Reshaping a nanobody against a Kandleria vitulina protein

The target is an Asn/Gln amidotransferase domain-containing protein from Kandleria vitulina, or possibly one domain of it: MVQQLITKVQKDPKLLDQLTAHPTKTIEQLIGVDLPDEQVDEVIKKVLANVSTDKIGDVLGGLFKK

The starting binder is a nanobody: EVQLAESGGGLVEPGGSLRLSCAASGRSLGVIGRGWGRQAPGKQRELVATIAINGRLYYVDSVKGRFTISRDNAKNTVYLQMNSLKPEDTAVYYCNAVHLLPGYGYSISWGQGTQVTVSS

Co-folded model of the target and the binder:
Amino acid sequence: MVQQLITKVQKDPKLLDQLTAHPTKTIEQLIGVDLPDEQVDEVIKKVLANVSTDKIGDVLGGLFKK
Amino acid sequence: EVQLAESGGGLVEPGGSLRLSCAASGRSLGVIGRGWGRQAPGKQRELVATIAINGRLYYVDSVKGRFTISRDNAKNTVYLQMNSLKPEDTAVYYCNAVHLLPGYGYSISWGQGTQVTVSS
């Protein structure tokens, strides 16, 4: 379930933007159920932690490069 | 919205150690990194250390080998272990959270700060 969301986000960069902008709505649309905010938050944390993209690394790494 | 609370600052002699803590509360959606910055008198605030949501660590060169960032996800808390402290480390230390914005933008939320003074 969460792994399927991770895979979808890895394949579709626009889905990551939707998750950051409208997290509860996006999760509800993807899995078809309304989750409590705490469960939505945990799913999003797991997705973000497991979506390894060069761009997220570039954001954080760029803050420290001179 | 996320609320950040620092603790652990103080006065220490050169060569000493301090451990800073930063507890987060509130809803922290979109946070891709948590960390620390510092601002010495008359200087601009600089980033010190960050722990990414995937566990990758980043440090400014001046603290590598002396400072260690870590986290306890169960407590929503990030720590900065500061060893071998130097007078140059004297600053107000602020914890932060880096938020991912659409289009791979970012914004940074900051805490209130805790004073660290290294003086003989």

The site is mostly helical. The binder's CDR1 loop reaches target Asp37 and Asp41, CDR2 lies against Lys45 to Ala49, and CDR3 meets Leu16, Asp17 and Lys55. All three loops share a hydrophobic stretch from target Ile56 to Phe64. Numbering is sequential along each chain, with no antibody scheme.

All structures and binding effects here come from computation, and none has been measured. Each step swaps residues in the best binder so far, called the reference, and is compared with it.

We begin with G30M in CDR1, where the glycine only grazes target Leu48. Given this swap, the binder is predicted to bind better, and it becomes the reference. Met30 rests against target Leu19, Thr20 and Leu48, so its flexible, nonpolar side chain probably fills space that glycine left empty.

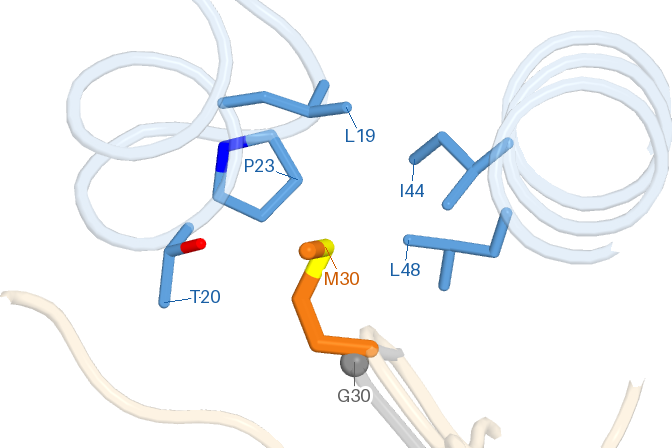
G30M near target Leu19, Thr20, Pro23, Ile44 and Leu48, with the old side chain gray, the new one orange and target residues blue. Dashes in these pictures mark polar contacts in a single prediction; the description keeps to bonds found in a majority of the models.

Next is Y58R/L100F/Y106F. Binder Tyr58 covers target Leu60, Gly61 and Phe64, Leu100 touches Leu16, and Tyr106 lies on Val59 and Leu63. Following these swaps, the predicted complex is far less stable, with no reliable pose. Arginine may suit that hydrophobic surface poorly, but the three effects cannot be separated.

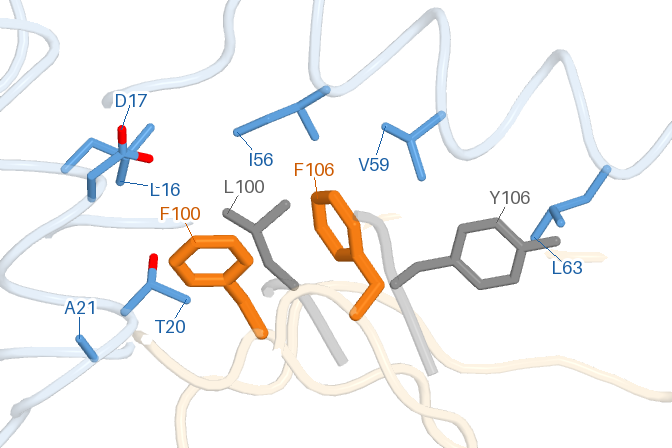
L100F/Y106F overlaid on the reference pose, near target Leu16, Asp17, Thr20, Val59 and Leu63.

P102K replaces a CDR3 proline that touches target Thr20 and Ala21. The expected effect on affinity is about nil, so the reference stands. Lys102 keeps only the Ala21 contact and finds no partner for its charge.

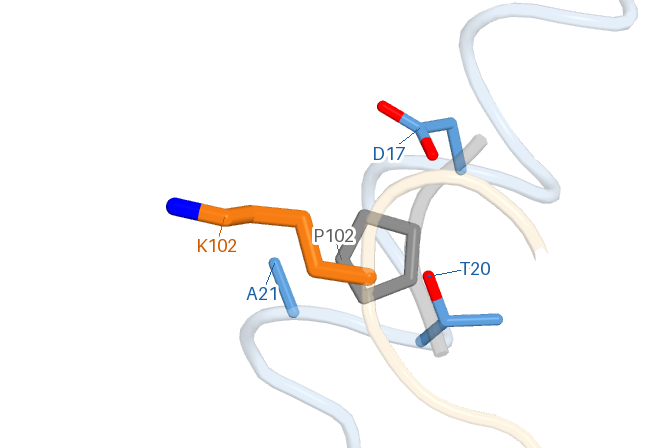
P102K beside target Asp17, Thr20 and Ala21.

T50P alters a CDR2 threonine resting on target Phe64. With it, the binder is expected to bind worse, and the swap is dropped. Pro50 still meets Phe64, but binder Ile53 loses target Lys45. Proline's constrained backbone may shift the loop.

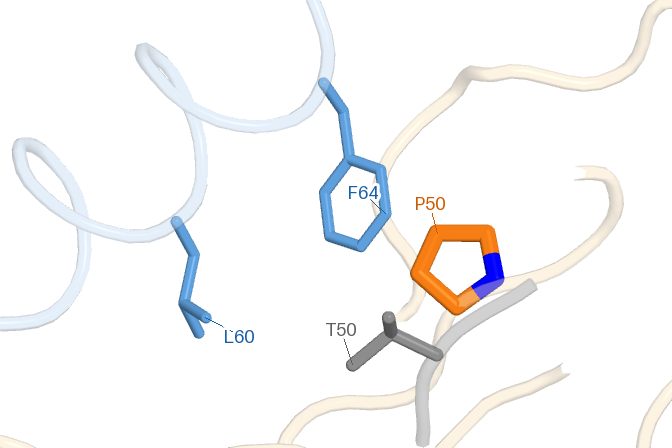
T50P beside target Leu60 and Phe64.

In L29P/H99R, binder Leu29 touches target Pro23, while His99 has no lasting contact. The modelled complex comes out more stable, and both swaps enter the reference. Pro29 keeps Pro23, which binder Met30 now reaches too, and Arg99 finds no steady partner. Proline may steady CDR1, though neither swap is tested alone.

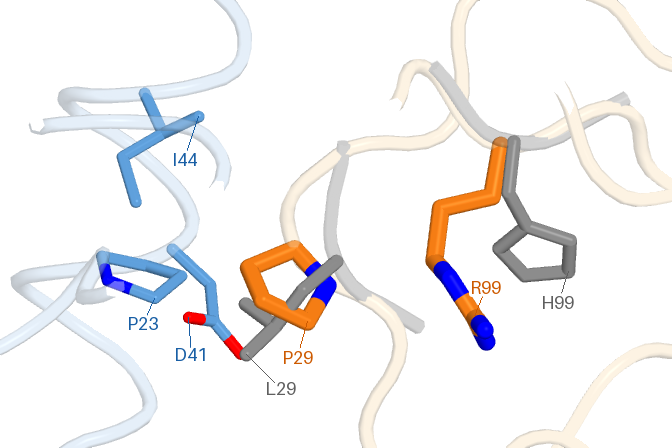
L29P/H99R with target Pro23, Asp41 and Ile44.

V31A/G33A/P102H changes binder Val31 and Gly33, which skim target Leu48 and Leu60 respectively, and Pro102, now against Asp17 and Thr20. The predicted effect on affinity is strongly detrimental. No trustworthy pose emerges to explain it, though even lightly touching residues may help shape a loop.

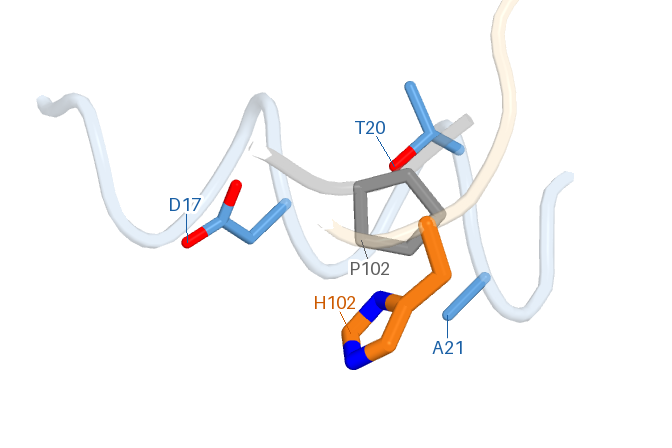
P102H beside target Asp17, Thr20 and Ala21.

I53V trims a CDR2 side chain lying on target Lys45, Leu48 and Ala49. The binder is predicted to bind about as well as before, and the reference is unchanged. Val53 keeps the same neighbours, suggesting that isoleucine's extra carbon adds little.

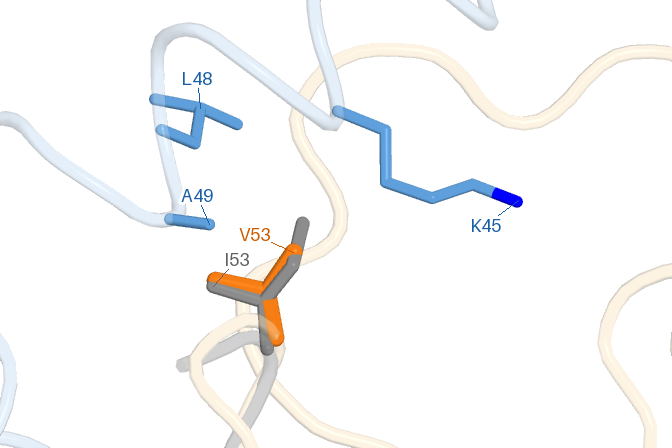
I53V against target Lys45, Leu48 and Ala49.

P102K returns, this time on the reference carrying Pro29 and Arg99, where binder Pro102 touches target Asp17 and Thr20. Following the swap, the computed complex is more stable, giving a new reference. Lys102 lies against Asp17, and its backbone hydrogen-bonds to Thr20. Leaving proline frees the backbone, and a positive charge may suit the nearby aspartate, although no salt bridge appears. A swap's value can evidently depend on its background.

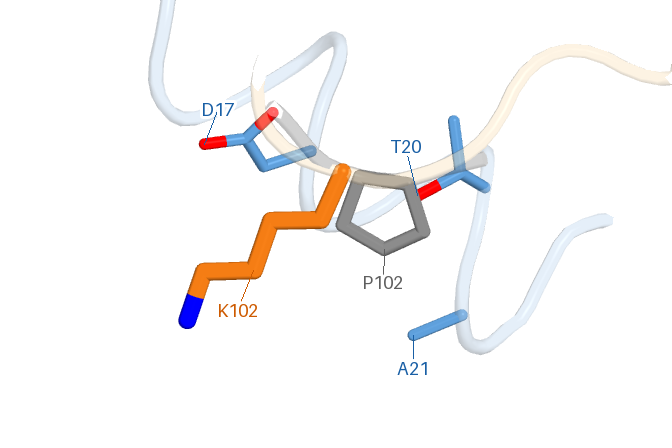
P102K with target Asp17, Thr20 and Ala21.

Y58V/L101Y changes the binder tyrosine spanning target Leu60, Gly61 and Phe64, along with a leucine that brushes Thr20. The expected effect on affinity is very harmful. Val58 reaches only Phe64, Tyr101 gains nothing, and binder Tyr104 loses touch with target Ser52. Lost aromatic coverage at 58 is a plausible cause, though it is not isolated.

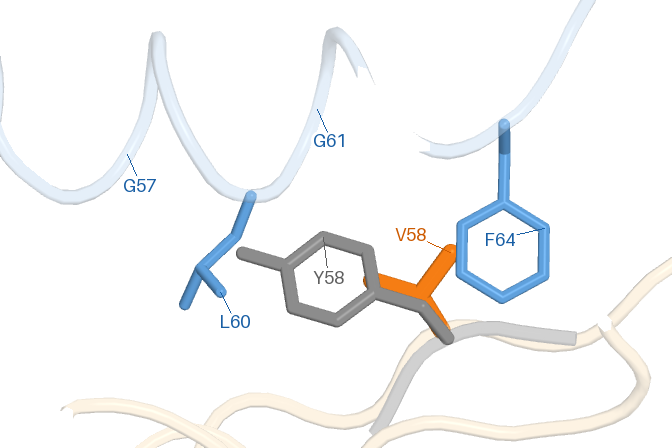
Y58V beside target Gly57, Leu60, Gly61 and Phe64.

In S28T/V31I/I53V, binder Ser28 has no regular partner, Val31 grazes target Leu48, and Ile53 lies on Lys45, Leu48 and Ala49. Given this trio, the binder is expected to bind better, and all three are carried forward. The Thr28 backbone hydrogen-bonds to target Asp41, binder Pro29 gains Asp41, and Met30 gains Ile44. Ile31 and Val53 touch what their predecessors did. Since I53V alone was neutral earlier, a better-seated CDR1 is the likelier explanation.

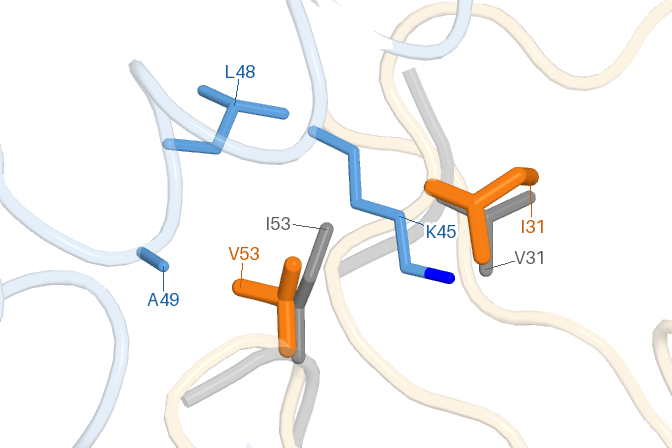
I53V/V31I near target Lys45, Leu48 and Ala49.

Y104L replaces a CDR3 tyrosine that contacts target Leu16, Ser52 and Lys55 and hydrogen-bonds to Ser52. The predicted complex is far less stable, so the tyrosine stays. Leu104 retains only Lys55, apparently lacking both the ring's reach and its hydroxyl.

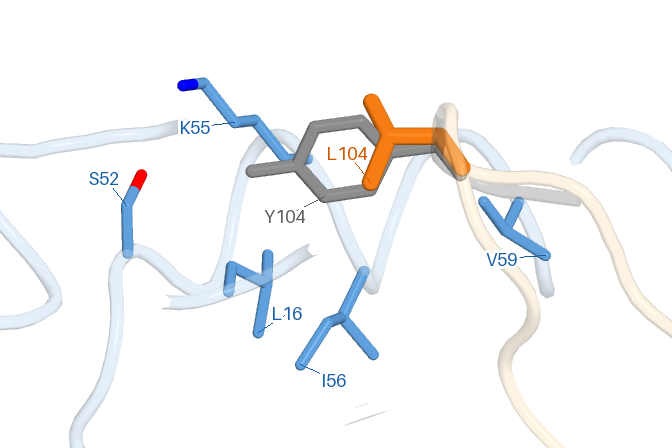
Y104L among target Leu16, Ser52, Lys55, Ile56 and Val59.

R27D reverses the charge of a CDR1 arginine that forms salt bridges with target Asp37 and Asp41 and a hydrogen bond with Thr24. The modelled effect on affinity is severely detrimental. Asp27 holds no steady contact, binder Thr28 and Pro29 lose Asp41, and Met30 loses Ile44. The acidic patch probably repels the new carboxylate, loosening the neighbouring residues too.

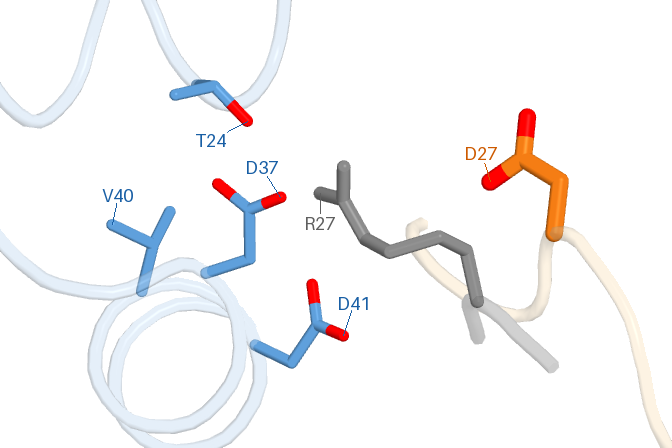
R27D facing target Thr24, Asp37, Val40 and Asp41.

L101E/Y104D puts acids in place of binder Leu101, at the edge of target Thr20, and Tyr104, against Leu16, Ser52 and Lys55. With these, the binder is predicted to bind far worse. Asp104 forms a salt bridge with Lys55 but gives up Leu16 and Ser52, while Glu101 remains peripheral. The backbone hydrogen bonds from binder Lys102 and Gly103 also vanish. The new ion pair seems poor compensation.

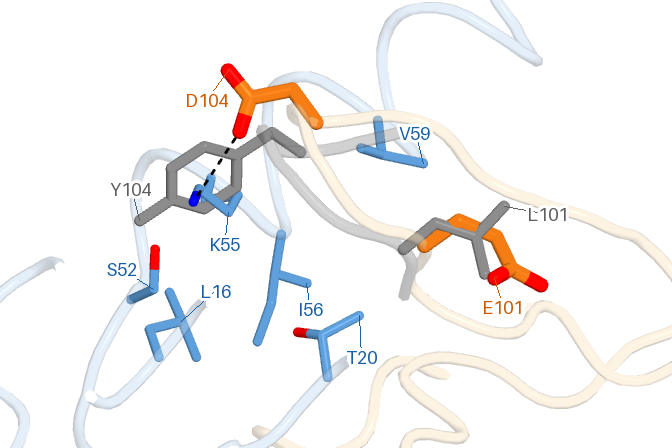
Y104D/L101E near target Leu16, Thr20, Ser52 and Lys55.

T50F/R99P/I108G changes binder Thr50, on target Phe64, Arg99, now skimming Thr20 and Pro23, and Ile108, just reaching Leu63. Following these swaps, the computed complex is much less stable, and its pose is uncertain. Crowding at 50 or a reshaped CDR3 could be responsible, but there are no contacts to judge by.

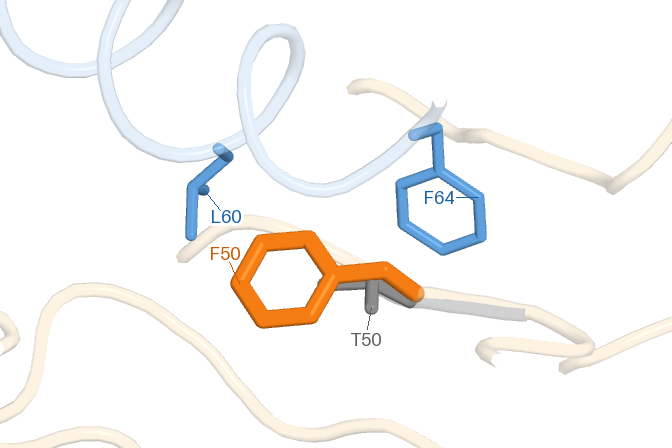
T50F overlaid on the reference pose, beside target Leu60 and Phe64.

L101F/G103V/Y104F stays within CDR3. Binder Leu101 brushes target Thr20, the Gly103 backbone hydrogen-bonds to Asp17, and Tyr104 meets Leu16, Ser52 and Lys55. The predicted cost to affinity is large. Val103 touches Asp17 without the hydrogen bond, Phe104 only grazes Lys55, and Phe101 adds nothing. Binder Leu100 also loses Leu16 and Thr20. The loop may need glycine's flexibility, tyrosine's hydroxyl or both.

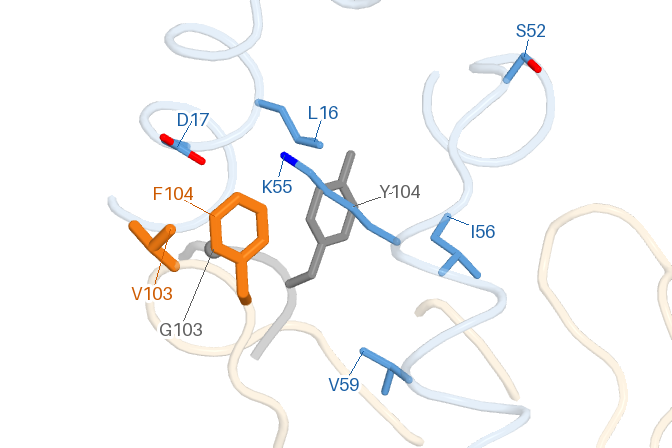
Y104F/G103V near target Leu16, Asp17, Ser52 and Lys55.

I32E/L101I/Y104W takes binder Ile32, resting on target Ile56 and Leu60, together with Leu101 by Thr20 and Tyr104 by Leu16, Ser52 and Lys55. The binder is expected to bind far worse, and the model cannot place it with confidence. Burying glutamate among nonpolar residues would be costly, and tryptophan may not fit, but either is conjecture.

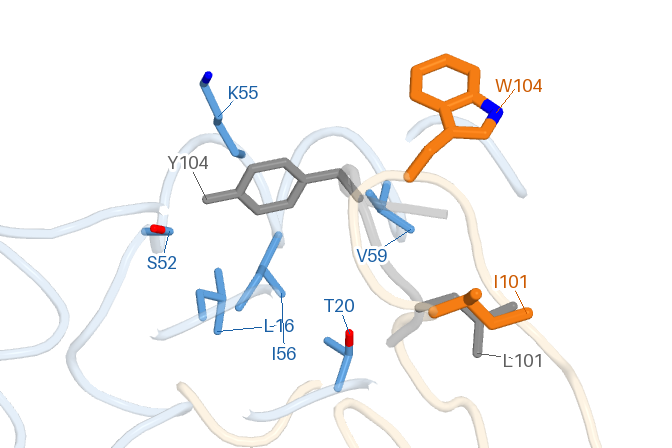
Y104W/L101I overlaid on the reference pose, near target Leu16, Thr20, Ser52 and Lys55.

In P29F/M30A/Y104D, binder Pro29 touches target Pro23 and Asp41, Met30 lies among Leu19, Thr20, Ile44 and Leu48, and Tyr104 again meets Leu16, Ser52 and Lys55. The predicted complex is far less stable and has no dependable pose. Removing both the methionine and the tyrosine plausibly weakens two anchors at once.

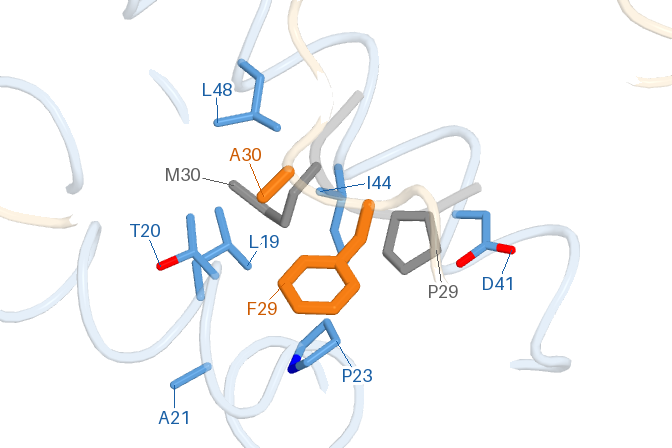
M30A/P29F near target Leu19, Thr20, Pro23, Asp41, Ile44 and Leu48.

T50I/A52P changes two CDR2 residues, Thr50 on target Phe64 and Ala52 at the fringe of Leu60. The expected effect on affinity is detrimental, and the pair is dropped. Ile50 adds Leu60, Pro52 stays marginal, and binder Asn54 hydrogen-bonds to the target's Ala49 backbone, but Val53 loses Lys45. The contacts do not clearly explain the result, though T50P also introduced a proline and cost the Lys45 contact.

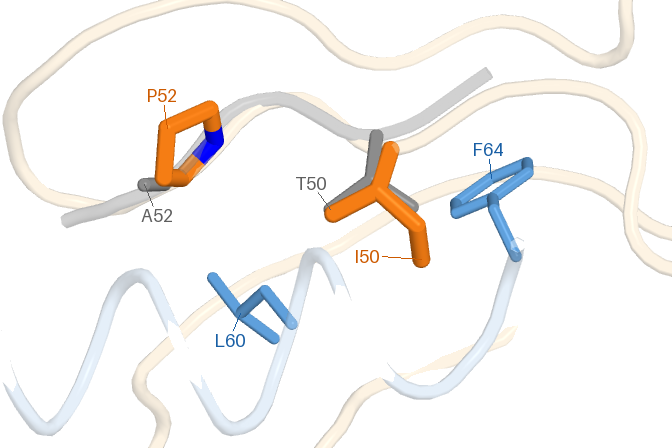
T50I/A52P beside target Leu60 and Phe64.

The best design overall carries S28T/L29P/G30M/V31I/I53V/H99R/P102K. It has a confidently modelled interface and is predicted to bind far better than the start: EVQLAESGGGLVEPGGSLRLSCAASGRTPMIIGRGWGRQAPGKQRELVATIAVNGRLYYVDSVKGRFTISRDNAKNTVYLQMNSLKPEDTAVYYCNAVRLLKGYGYSISWGQGTQVTVSS

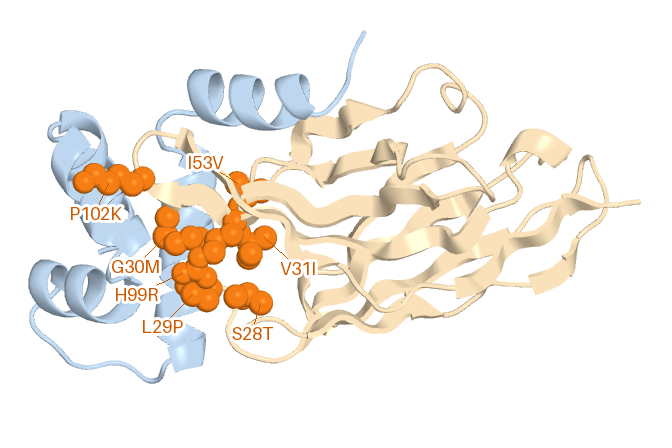
The final complex, with the target pale blue, the binder pale orange and side chains that differ from the start as orange spheres.

For this target, the predictions favor a CDR1 with arginine at 27 facing target Asp37 and Asp41, and a long nonpolar side chain such as methionine at 30 among Leu19, Thr20, Ile44 and Leu48. Thr28 and Pro29 sit well between them, though each arrived with other swaps. In CDR3 they favor tyrosine at 104, offering a ring to target Leu16 and Lys55 and a hydroxyl to Ser52. Lys102, in the right background, and Gly103 supply backbone hydrogen bonds to Thr20 and Asp17.

The target's stretch from Ile56 to Phe64 stays covered by nonpolar and aromatic side chains: binder Ile32, Leu47, Tyr58, Val98 and Tyr106. Threonine fares best of the residues tried at 50, and either isoleucine or valine serves at 53. The predictions argue against an acid at 27 or replacing Tyr104. More tentatively, they discourage prolines at 50 or 52, shrinking Met30 or Tyr58, and putting charges against the hydrophobic stretch.